A nanobody against the methionine sulfoxide reductase MsrB

The surface that this nanobody covered on bacterial peptide methionine sulfoxide reductase MsrB was made of strands and neighbouring loops. It offered exposed methionine, leucine and isoleucine side chains, interspersed with threonines and charged residues. The structures and outcomes described here came from computation and remain unverified predictions.

The target sequence was: MPRQDEAVAQDKSGDVEKVTIVEVASDGTTKGAVTVDKVVRTKEEWKERLTDEQYYVTREKGTERAFTGKYNKHYEDGVYKCIGCGTPLFASGTKYESGTGWPSFYEPVAEENIDEKMDLSYGMIRTEVLCKRCDAHLGHVFTDGPQPTGLRYCMNSASLDFEPEKKAPSEK

The starting nanobody was: QLQLVESGGGLVQAGGSLRLSCTASGSVGEMGWFRQGPGKEREFVAYINYRDDVTVYADSVKGRFTISRDNAKNTLYLQMNSLKSEDTAVYYCAADDKNGGEKQVWGKGTRVTVSS

The two are predicted to dock like this:
């Protein structure tokens, strides 16, 4: 027989899980660590907020087709944020051309802002990369990347939302 | 090009121990152990994370098996204690090739037979 206190949804939701993330400016410079509520939404709430492809990638661990994502050939200055919760993930300065057909970065803005989990899908051992704050599936990290880290964060464009660096407008 | 060679398999009595080794011919990233028992699909056994040596085990082997590695020797180990007849399988090492992108390389396997 279930206990009465285990059935009270208000009490369970009143203990919102917290995570620590690092905030950054639009130029990628660190603003410091903050403790925030983890972003938890229902399947229906995510479907209302995300396109079908964004939902497929971030909530169903899908992979966009190579060479089709809007950020594959995108090299403007700024910060790539989680499409689900806006957590900053990668700065443009770490983006590089990997030749794989997916946007690739050699490090995140802060390791605090991502999680890594073992992924055994397709009979392979890979390391899945997730958003720390909302658990969105972002892609995978591999060890065949360039210096200085040797890492290749291989991300789905559909998991990212780019914020251009804010620069002073031209005088004229 | 990248090759993985397992060793250490053999015949052992139930309750006994074996240590498997897997030596890589070049640099590797992710590494782990899988096994395939008679008439069964290949299944996950153990994994060690590429950066921080955090380990993950299949429920069936937790507390009995220990995965470890020596990066200087490009060698992965599996210490198997308290072996059961259910552990009888061909054990495969798997690793990603640091120079091959997303390619995962498998060893040829080493057979472990646990007799009662």
């Amino acid at each position: 027989m279930p206990r009465q206190d285990e059935a009270v949804a208000q009490d369970k939701s009143g203990d919102v899980e917290k995570v620590t993330i690092v905030e950054v400016a639009s130029d990628g410079t660190t603003k410091g660590a903050v403790t925030v509520d983890k972003v938890v939404r229902t399947k229906e709430e995510w479907k209302e907020r995300l396109t079908d492809e964004q939902y497929y990638v971030t909530r169903e661990k899908g992979t966009e087709r190579a060479f089709t994502g809007k950020y594959n050939k995108h090299y403007e200055d700024g910060v790539y944020k989680c499409i689900g919760c806006g957590t900053p993930l990668f700065a443009s300065g770490t983006k590089y051309e990997s030749g794989t057909g997916w946007p690739s970065f050699y490090e995140p803005v802060a390791e605090e802002n991502i999680d890594e989990k073992m992924d055994l899908s397709y009979g392979m051992i890979r390391t899945e990369v997730l958003c720390k704050r909302c658990d969105a599936h972002l892609g995978h990290v591999f060890t065949d990347g360039p210096q200085p880290t040797g890492l290749r964060y291989c991300m789905n464009s559909a998991s990212l939302d780019f914020e251009p660096e804010k620069k002073a407008p031209s005088e004229k | 090009q990248l090759q993985l060679v397992e060793s250490g398999g053999g015949l052992v009595q139930a309750g006994g121990s074996l240590r498997l080794s897997c030596t890589a011919s070049g640099s590797v990233g992710e590494m782990g152990w899988f096994r395939q028992g008679p008439g069964k699909e290949r299944e996950f056994v153990a994994y060690i994370n590429y950066r921080d040596d955090v380990t993950v085990y299949a429920d069936s082997v937790k507390g009995r098996f220990t995965i470890s590695r020596d990066n200087a020797k490009n060698t992965l180990y599996l210490q198997m204690n308290s072996l059961k007849s259910e552990d009888t399988a061909v054990y495969y090492c798997a690793a990603d090739d640091k120079n091959g992108g997303e390619k995962q390389v498998w060893g040829k396997g080493t057979r472990v037979t646990v007799s009662s």

Residues were numbered sequentially along each chain, without an antibody numbering scheme. In the starting complex, the binder's framework residues Phe34, Phe44, Tyr47 and Val56 lay over a hydrophobic patch formed by target Met118, Leu120 and Ile125. Glu30, in the binder's first complementarity-determining region (CDR1), hydrogen-bonded to target Thr127. In CDR2, Tyr50 and Arg51 both reached target Glu116, while CDR3 met the target segments from Gly123 to Ile125 and from Phe142 to Asp144. Each mutant was built on the best design so far and compared with it.

The framework edit Y47A, computed against the starting design, was roughly flat for binding and was not kept. Binder Tyr47 had rested against target Met118 and Ile125 and hydrogen-bonded to Thr127. Alanine retained only the Ile125 contact, and binder Phe44 also came away from Met118. The contacts did not explain why these losses cost so little.

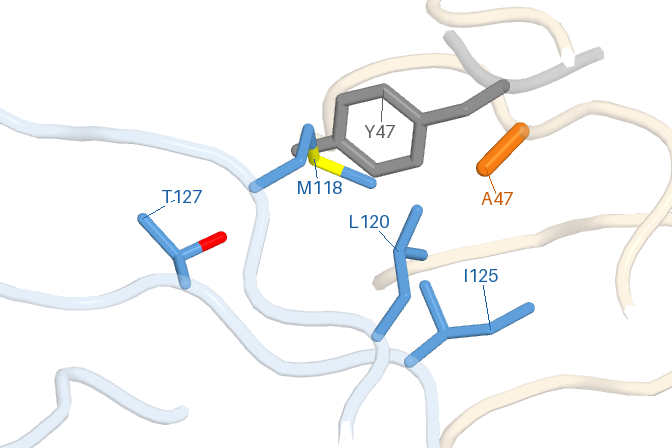
Y47A is shown with target Met118, Leu120, Ile125 and Thr127, with the old side chain in gray, the new one in orange and the target's residues in blue. Dashes in these pictures mark polar contacts in a single prediction; the description keeps to bonds found in a majority of the models.

Predicted affinity following G29Y and Y50N turned out lower. Binder Gly29 had only grazed target Thr143, whereas Tyr50 had hydrogen-bonded to target Glu116 and lain against Thr127, Val141, Thr143 and Leu151. The mutant could not be placed reliably on the target. Either the added bulk in CDR1 or the loss of a broad ring in CDR2 could have been responsible.

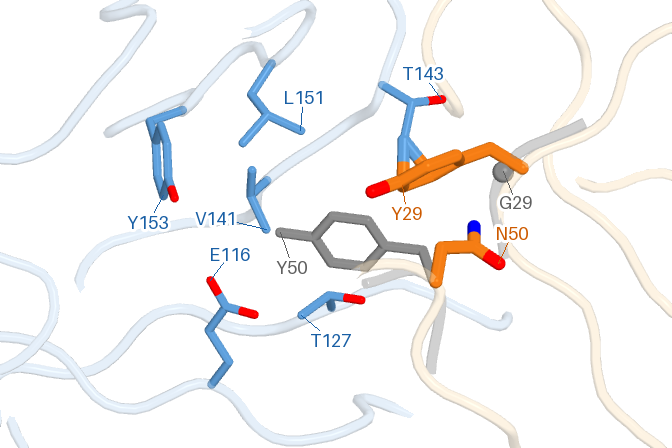
G29Y and Y50N are shown with target Glu116, Thr127, Val141, Thr143, Leu151 and Tyr153.

In the computational screen, R51G was predicted to weaken binding greatly. Binder Arg51 had formed salt bridges with target Glu111 and Glu116 and a hydrogen bond with Tyr153. With glycine there, no dependable pose emerged. A positive charge probably helped to locate CDR2 on this acidic area, although glycine may also have loosened the loop.

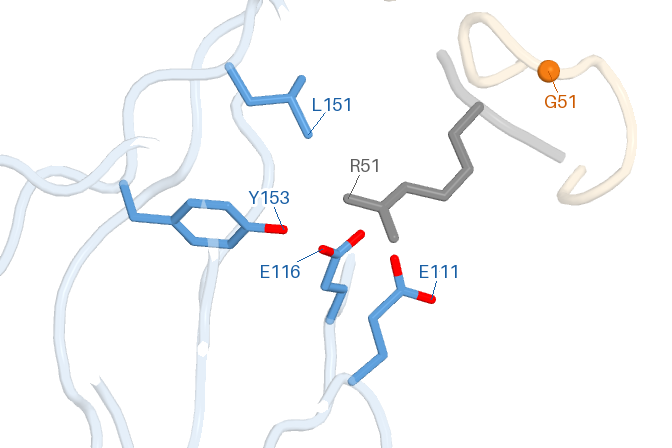
R51G is overlaid on the earlier design's pose, beside target Glu111, Glu116, Leu151 and Tyr153.

Computed against the starting design, N49R was positive for binding, and this mutant became the best design so far. Binder Asn49 had only brushed target Glu116 and Thr127, but the longer, positively charged arginine formed a salt bridge with Glu116. Binder Phe34 also gained contact with target Leu120. These gains apparently outweighed the loss of binder Tyr50's packing against Thr127 and Val141 and of binder Arg51's hydrogen bond to Tyr153.

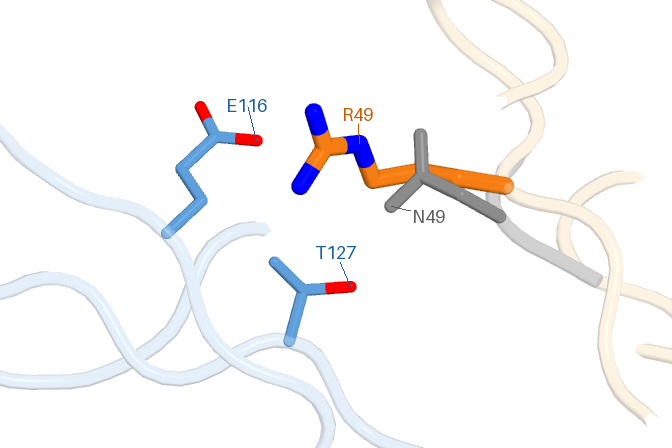
N49R is shown with target Glu116 and Thr127.

Modelled affinity after the CDR3 edit K103Y came out lower than that of the N49R design. Binder Lys103 had made no lasting contact with the target, and the mutant's position was uncertain, so the contacts offered no explanation. An indirect effect on loop shape was one possibility.

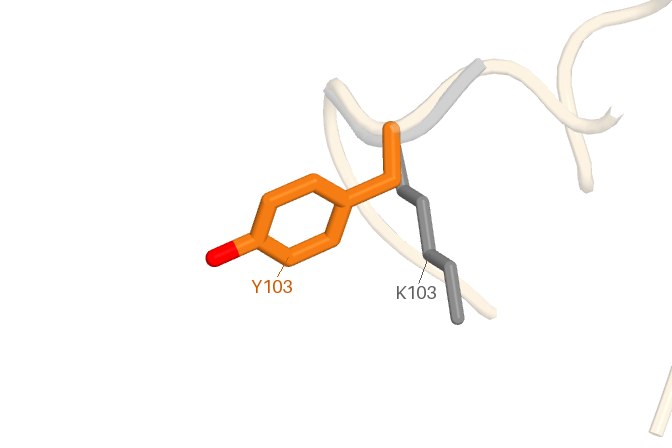
K103Y is shown with no target residue near enough to draw.

Together, G32P and Y50D were predicted to weaken binding severely. Binder Gly32 had made marginal contact with target Ile125, and Tyr50 had leaned on target Thr143. The mutant had no well-defined pose. Proline could have distorted the strand following CDR1, and aspartate could have been repelled by the target's acidic area, but the two effects were not separated.

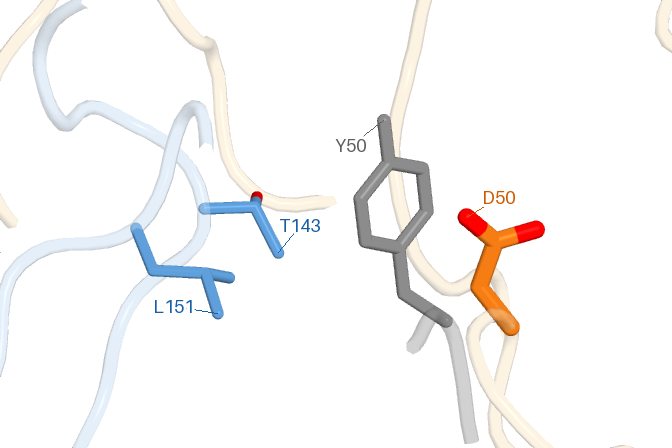
Y50D is shown with target Thr143 and Leu151.

The CDR3 pair D96N and G100N, computed against the N49R design, was positive for binding, and both edits were carried forward. Binder Asp96 had scarcely reached target Ile125 and Thr143, whereas Asn96 hydrogen-bonded to the Ile125 backbone. Asn100 only skimmed target Asp144, where glycine had made no stable contact. Binder Lys98 gained a backbone hydrogen bond to Thr143, and Gln104 bonded to the backbone of target Gly123. An amide can donate a hydrogen bond where a carboxylate cannot, which offered a plausible explanation, though neither edit was tested alone.

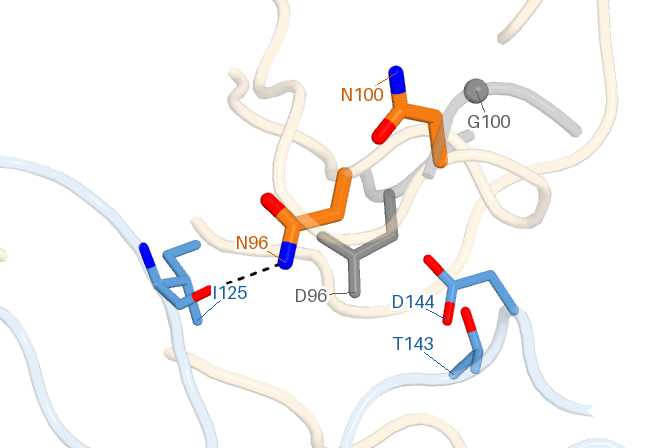
D96N and G100N are shown with target Ile125, Thr143 and Asp144.

Expected affinity following Y50G and G101R turned out far lower. Binder Gly50 lost the tyrosine's contact with target Thr143, and Arg101 lay against target Thr100 in place of the glycine's backbone hydrogen bond to Asp144. Binder Glu102 exchanged a salt bridge it had by then formed with target Arg152 for hydrogen bonds to Thr143, while Lys98 lost its bond there. Binder Arg51 regained its bond to target Tyr153, apparently too little to offset the missing ring and rearranged CDR3 contacts.

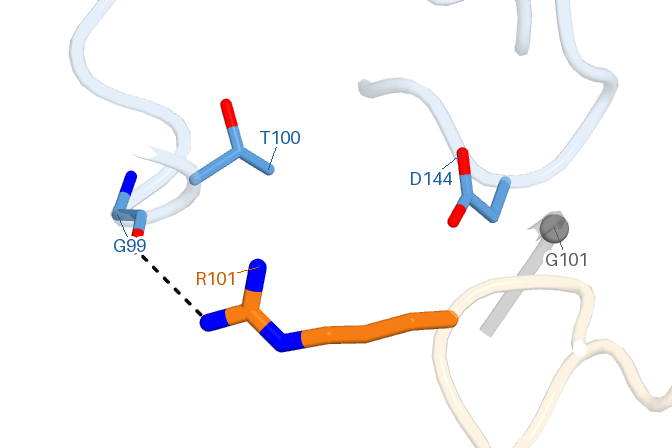
G101R is shown near target Gly99, Thr100 and Asp144, with the old binder overlaid on the new pose.

The screen predicted that V56Y with K98L would weaken binding. Both binder positions kept their contacts, Tyr56 against target Met118 and Leu98 through its backbone to target Thr143. The losses lay elsewhere, in binder Glu30's hydrogen bond to Thr127 and binder Arg51's salt bridge to Glu111. This suggested that the edits had disturbed the wider fit.

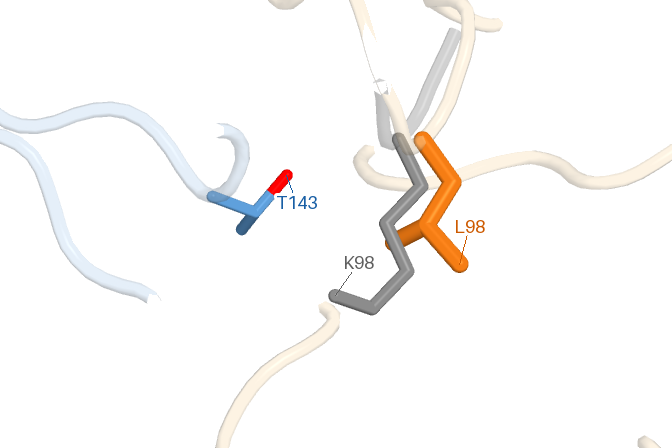
K98L is shown with target Thr143.

Computed against the best design so far, E30I with N96T was strongly negative for binding. Binder Ile30 still touched target Ile125, but its side chain could not reproduce the glutamate's hydrogen bond to Thr127, and Thr96 lost the bond to the Ile125 backbone. Binder Tyr50, Arg51 and Val56 also lost contacts, although Glu102 gained some with target Thr143. Each edit removed a polar interaction, so either could have contributed.

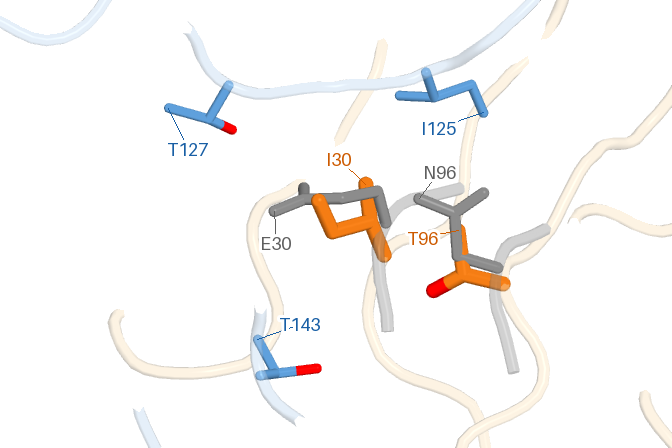
E30I and N96T are shown with target Ile125, Thr127 and Thr143.

Predicted affinity after N100R was essentially unchanged, and binder Asn100 stayed. Like the asparagine, arginine made only glancing contact with target Asp144. Placing opposite charges near each other was not enough to produce a salt bridge in the model.

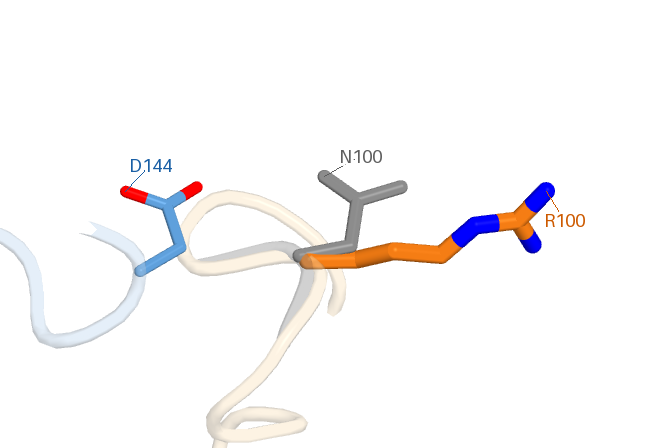
N100R is shown with target Asp144.

A94L, at the base of CDR3, was predicted to weaken binding sharply. Binder Leu94 packed against target Ile125, which alanine had hardly reached. However, binder Lys98 and Gly101 lost their backbone hydrogen bonds to target Thr143 and Asp144, and Glu102 left target Arg152 to bond with those two residues instead. The extra bulk probably displaced CDR3 from a better arrangement.

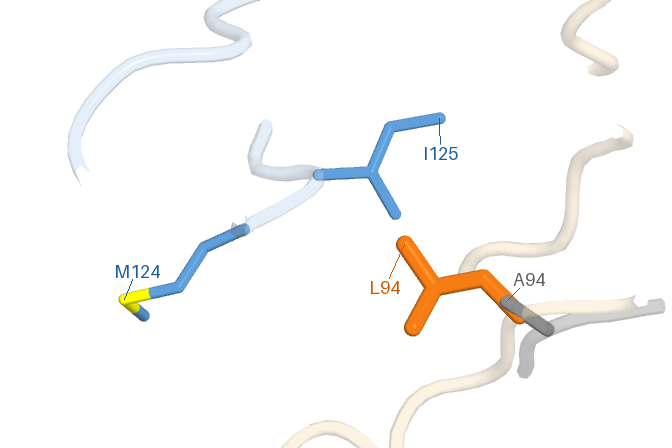
A94L is shown with target Met124 and Ile125.

The computed effect of M31A with Y50F was strongly positive for binding, and this mutant became the best design so far. Binder Ala31, like the methionine, only brushed target Ile125, and Phe50 gave up the tyrosine's Thr143 contact without finding a steady replacement. The gains appeared at their neighbours: binder Glu30 added packing against target Arg126 and a hydrogen bond to the Thr127 backbone, and binder Arg49 also bonded to Thr127. Binder Arg51 lost its bridge to target Glu111, and Gln104 its bond to target Gly123. One or both edits may have let CDR1 and CDR2 settle more favourably against the target strand.

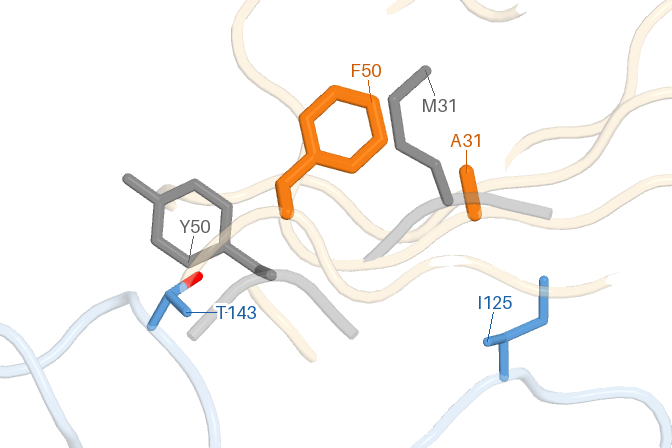
M31A and Y50F are shown with target Ile125 and Thr143.

Modelled affinity following E30L turned out far lower than that of this new design. Binder Leu30 preserved the packing against target Ile125 and Arg126 but lost the hydrogen bonds to the side chain and backbone of Thr127. Binder Tyr47 and Arg49 lost their Thr127 bonds too, while Gln104 traded packing on Ile125 for a bond to target Gly123. This single edit suggested that the carboxylate supported a wider polar network.

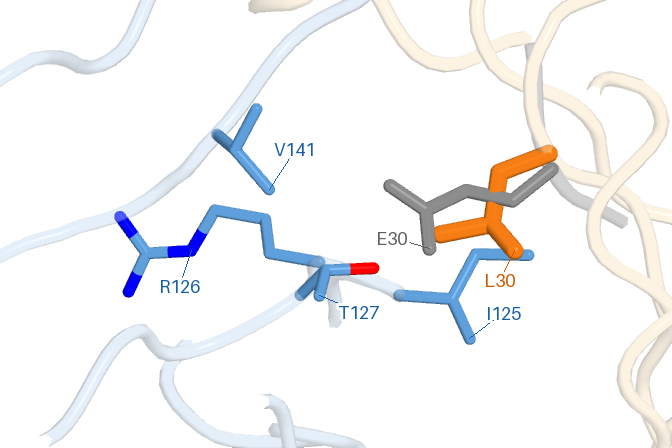
E30L is shown with target Ile125, Arg126, Thr127 and Val141.

In the screen, E30Y with R49N was predicted to weaken binding greatly. Binder Tyr30 bonded to the backbone of target Ile125 and lay against Ile125 and Thr143, but no longer engaged Arg126 or Thr127. Returning binder position 49 to asparagine removed its Glu116 salt bridge and Thr127 hydrogen bond. The tyrosine's new contacts, and a restored bond from binder Gln104 to target Gly123, seemed poor compensation.

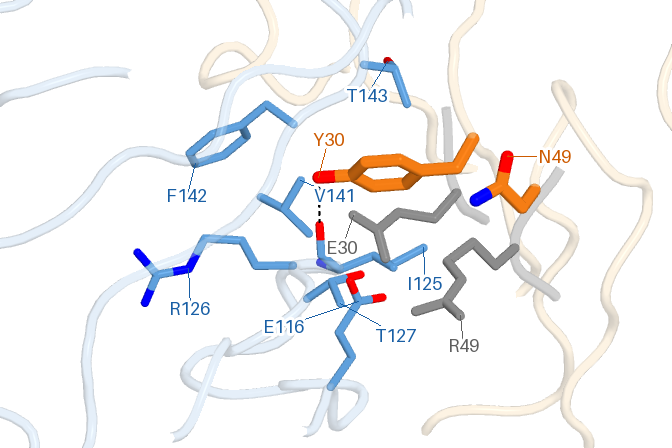
E30Y and R49N are shown with target residues including Glu116, Ile125, Arg126, Thr127 and Thr143.

E30I alone, computed against the best design so far, was strongly negative for binding. Like leucine, binder Ile30 kept the packing against target Ile125 and Arg126 without bonding to Thr127. Binder Tyr47 again lost its Thr127 bond, and Gln104 made the same trade. This time binder Arg49 kept its hydrogen bond, which strengthened the inference that the glutamate's own bonds mattered.

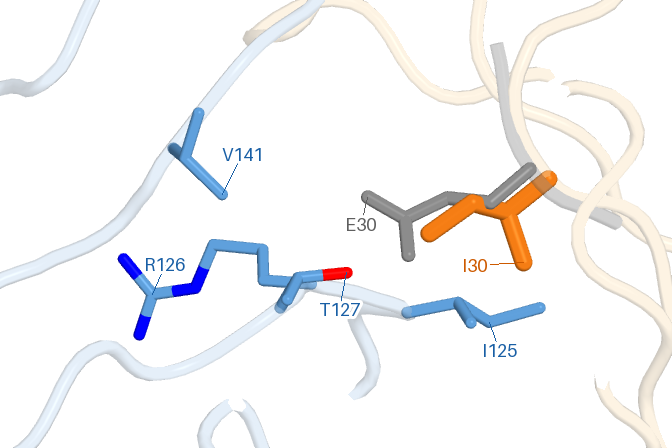
E30I is shown with target Ile125, Arg126, Thr127 and Val141.

Predicted affinity following E102F and Q104M was about the same, and neither edit was kept. Binder Phe102 gave up the salt bridge to target Arg152 but spread its packing from Phe142 to Thr143 and Asp144. Met104 stayed against target Met124 and Ile125 without the glutamine's bond to the Ile125 backbone. Binder Lys98 and Gly101 lost their backbone hydrogen bonds, while Arg51 and Lys98 gained packing against target Thr143. Added packing may have balanced the lost polar interactions.

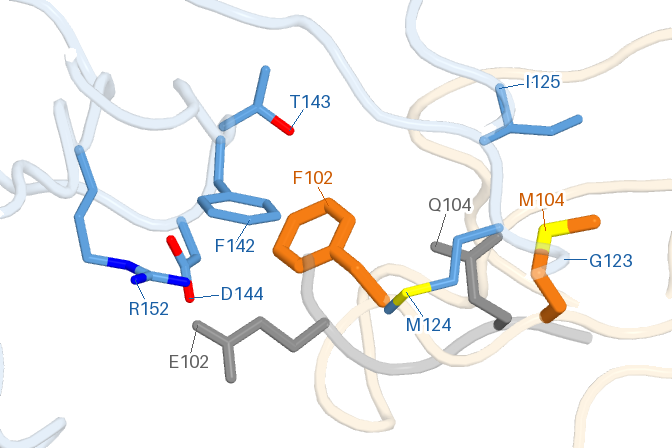
E102F and Q104M are shown with target Gly123, Met124, Ile125, Phe142, Thr143, Asp144 and Arg152.

The best design overall carried M31A, N49R, Y50F, D96N and G100N. It was predicted to bind far better than the starting nanobody, with a confidently modelled interface.

Its sequence was: QLQLVESGGGLVQAGGSLRLSCTASGSVGEAGWFRQGPGKEREFVAYIRFRDDVTVYADSVKGRFTISRDNAKNTLYLQMNSLKSEDTAVYYCAANDKNNGEKQVWGKGTRVTVSS

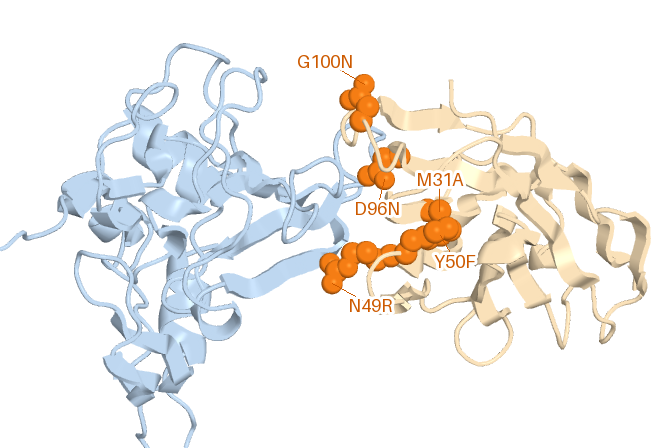
The whole final complex is shown with the target in pale blue, the binder in pale orange and the side chains that differ from the start as orange spheres.

Overall, the predictions favoured a binder that met target Thr127 and Glu116 with polar partners: glutamate at binder position 30 for hydrogen bonds, and arginines at 49 and 51 for salt bridges. Binder Phe34, Phe44, Tyr47 and Val56 covered the target's hydrophobic Met118, Leu120 and Ile125, although alanine was tolerated at 47. A small residue at binder position 31 with phenylalanine at 50 was favoured as a pair, as were asparagines at 96 and 100. Arginine served about as well at 100, as did a hydrophobic pair at 102 and 104.

The predictions argued against hydrophobic replacements for binder Glu30, removal of the arginines at 49 or 51, extra bulk at 94, tyrosine at 103, and V56Y combined with K98L. Every mutant lacking an aromatic ring at 50 also fared worse, though each carried a second edit. The favoured designs covered the hydrophobic patch while keeping the hydrogen bonds and salt bridges around target Thr127 and Glu116 intact.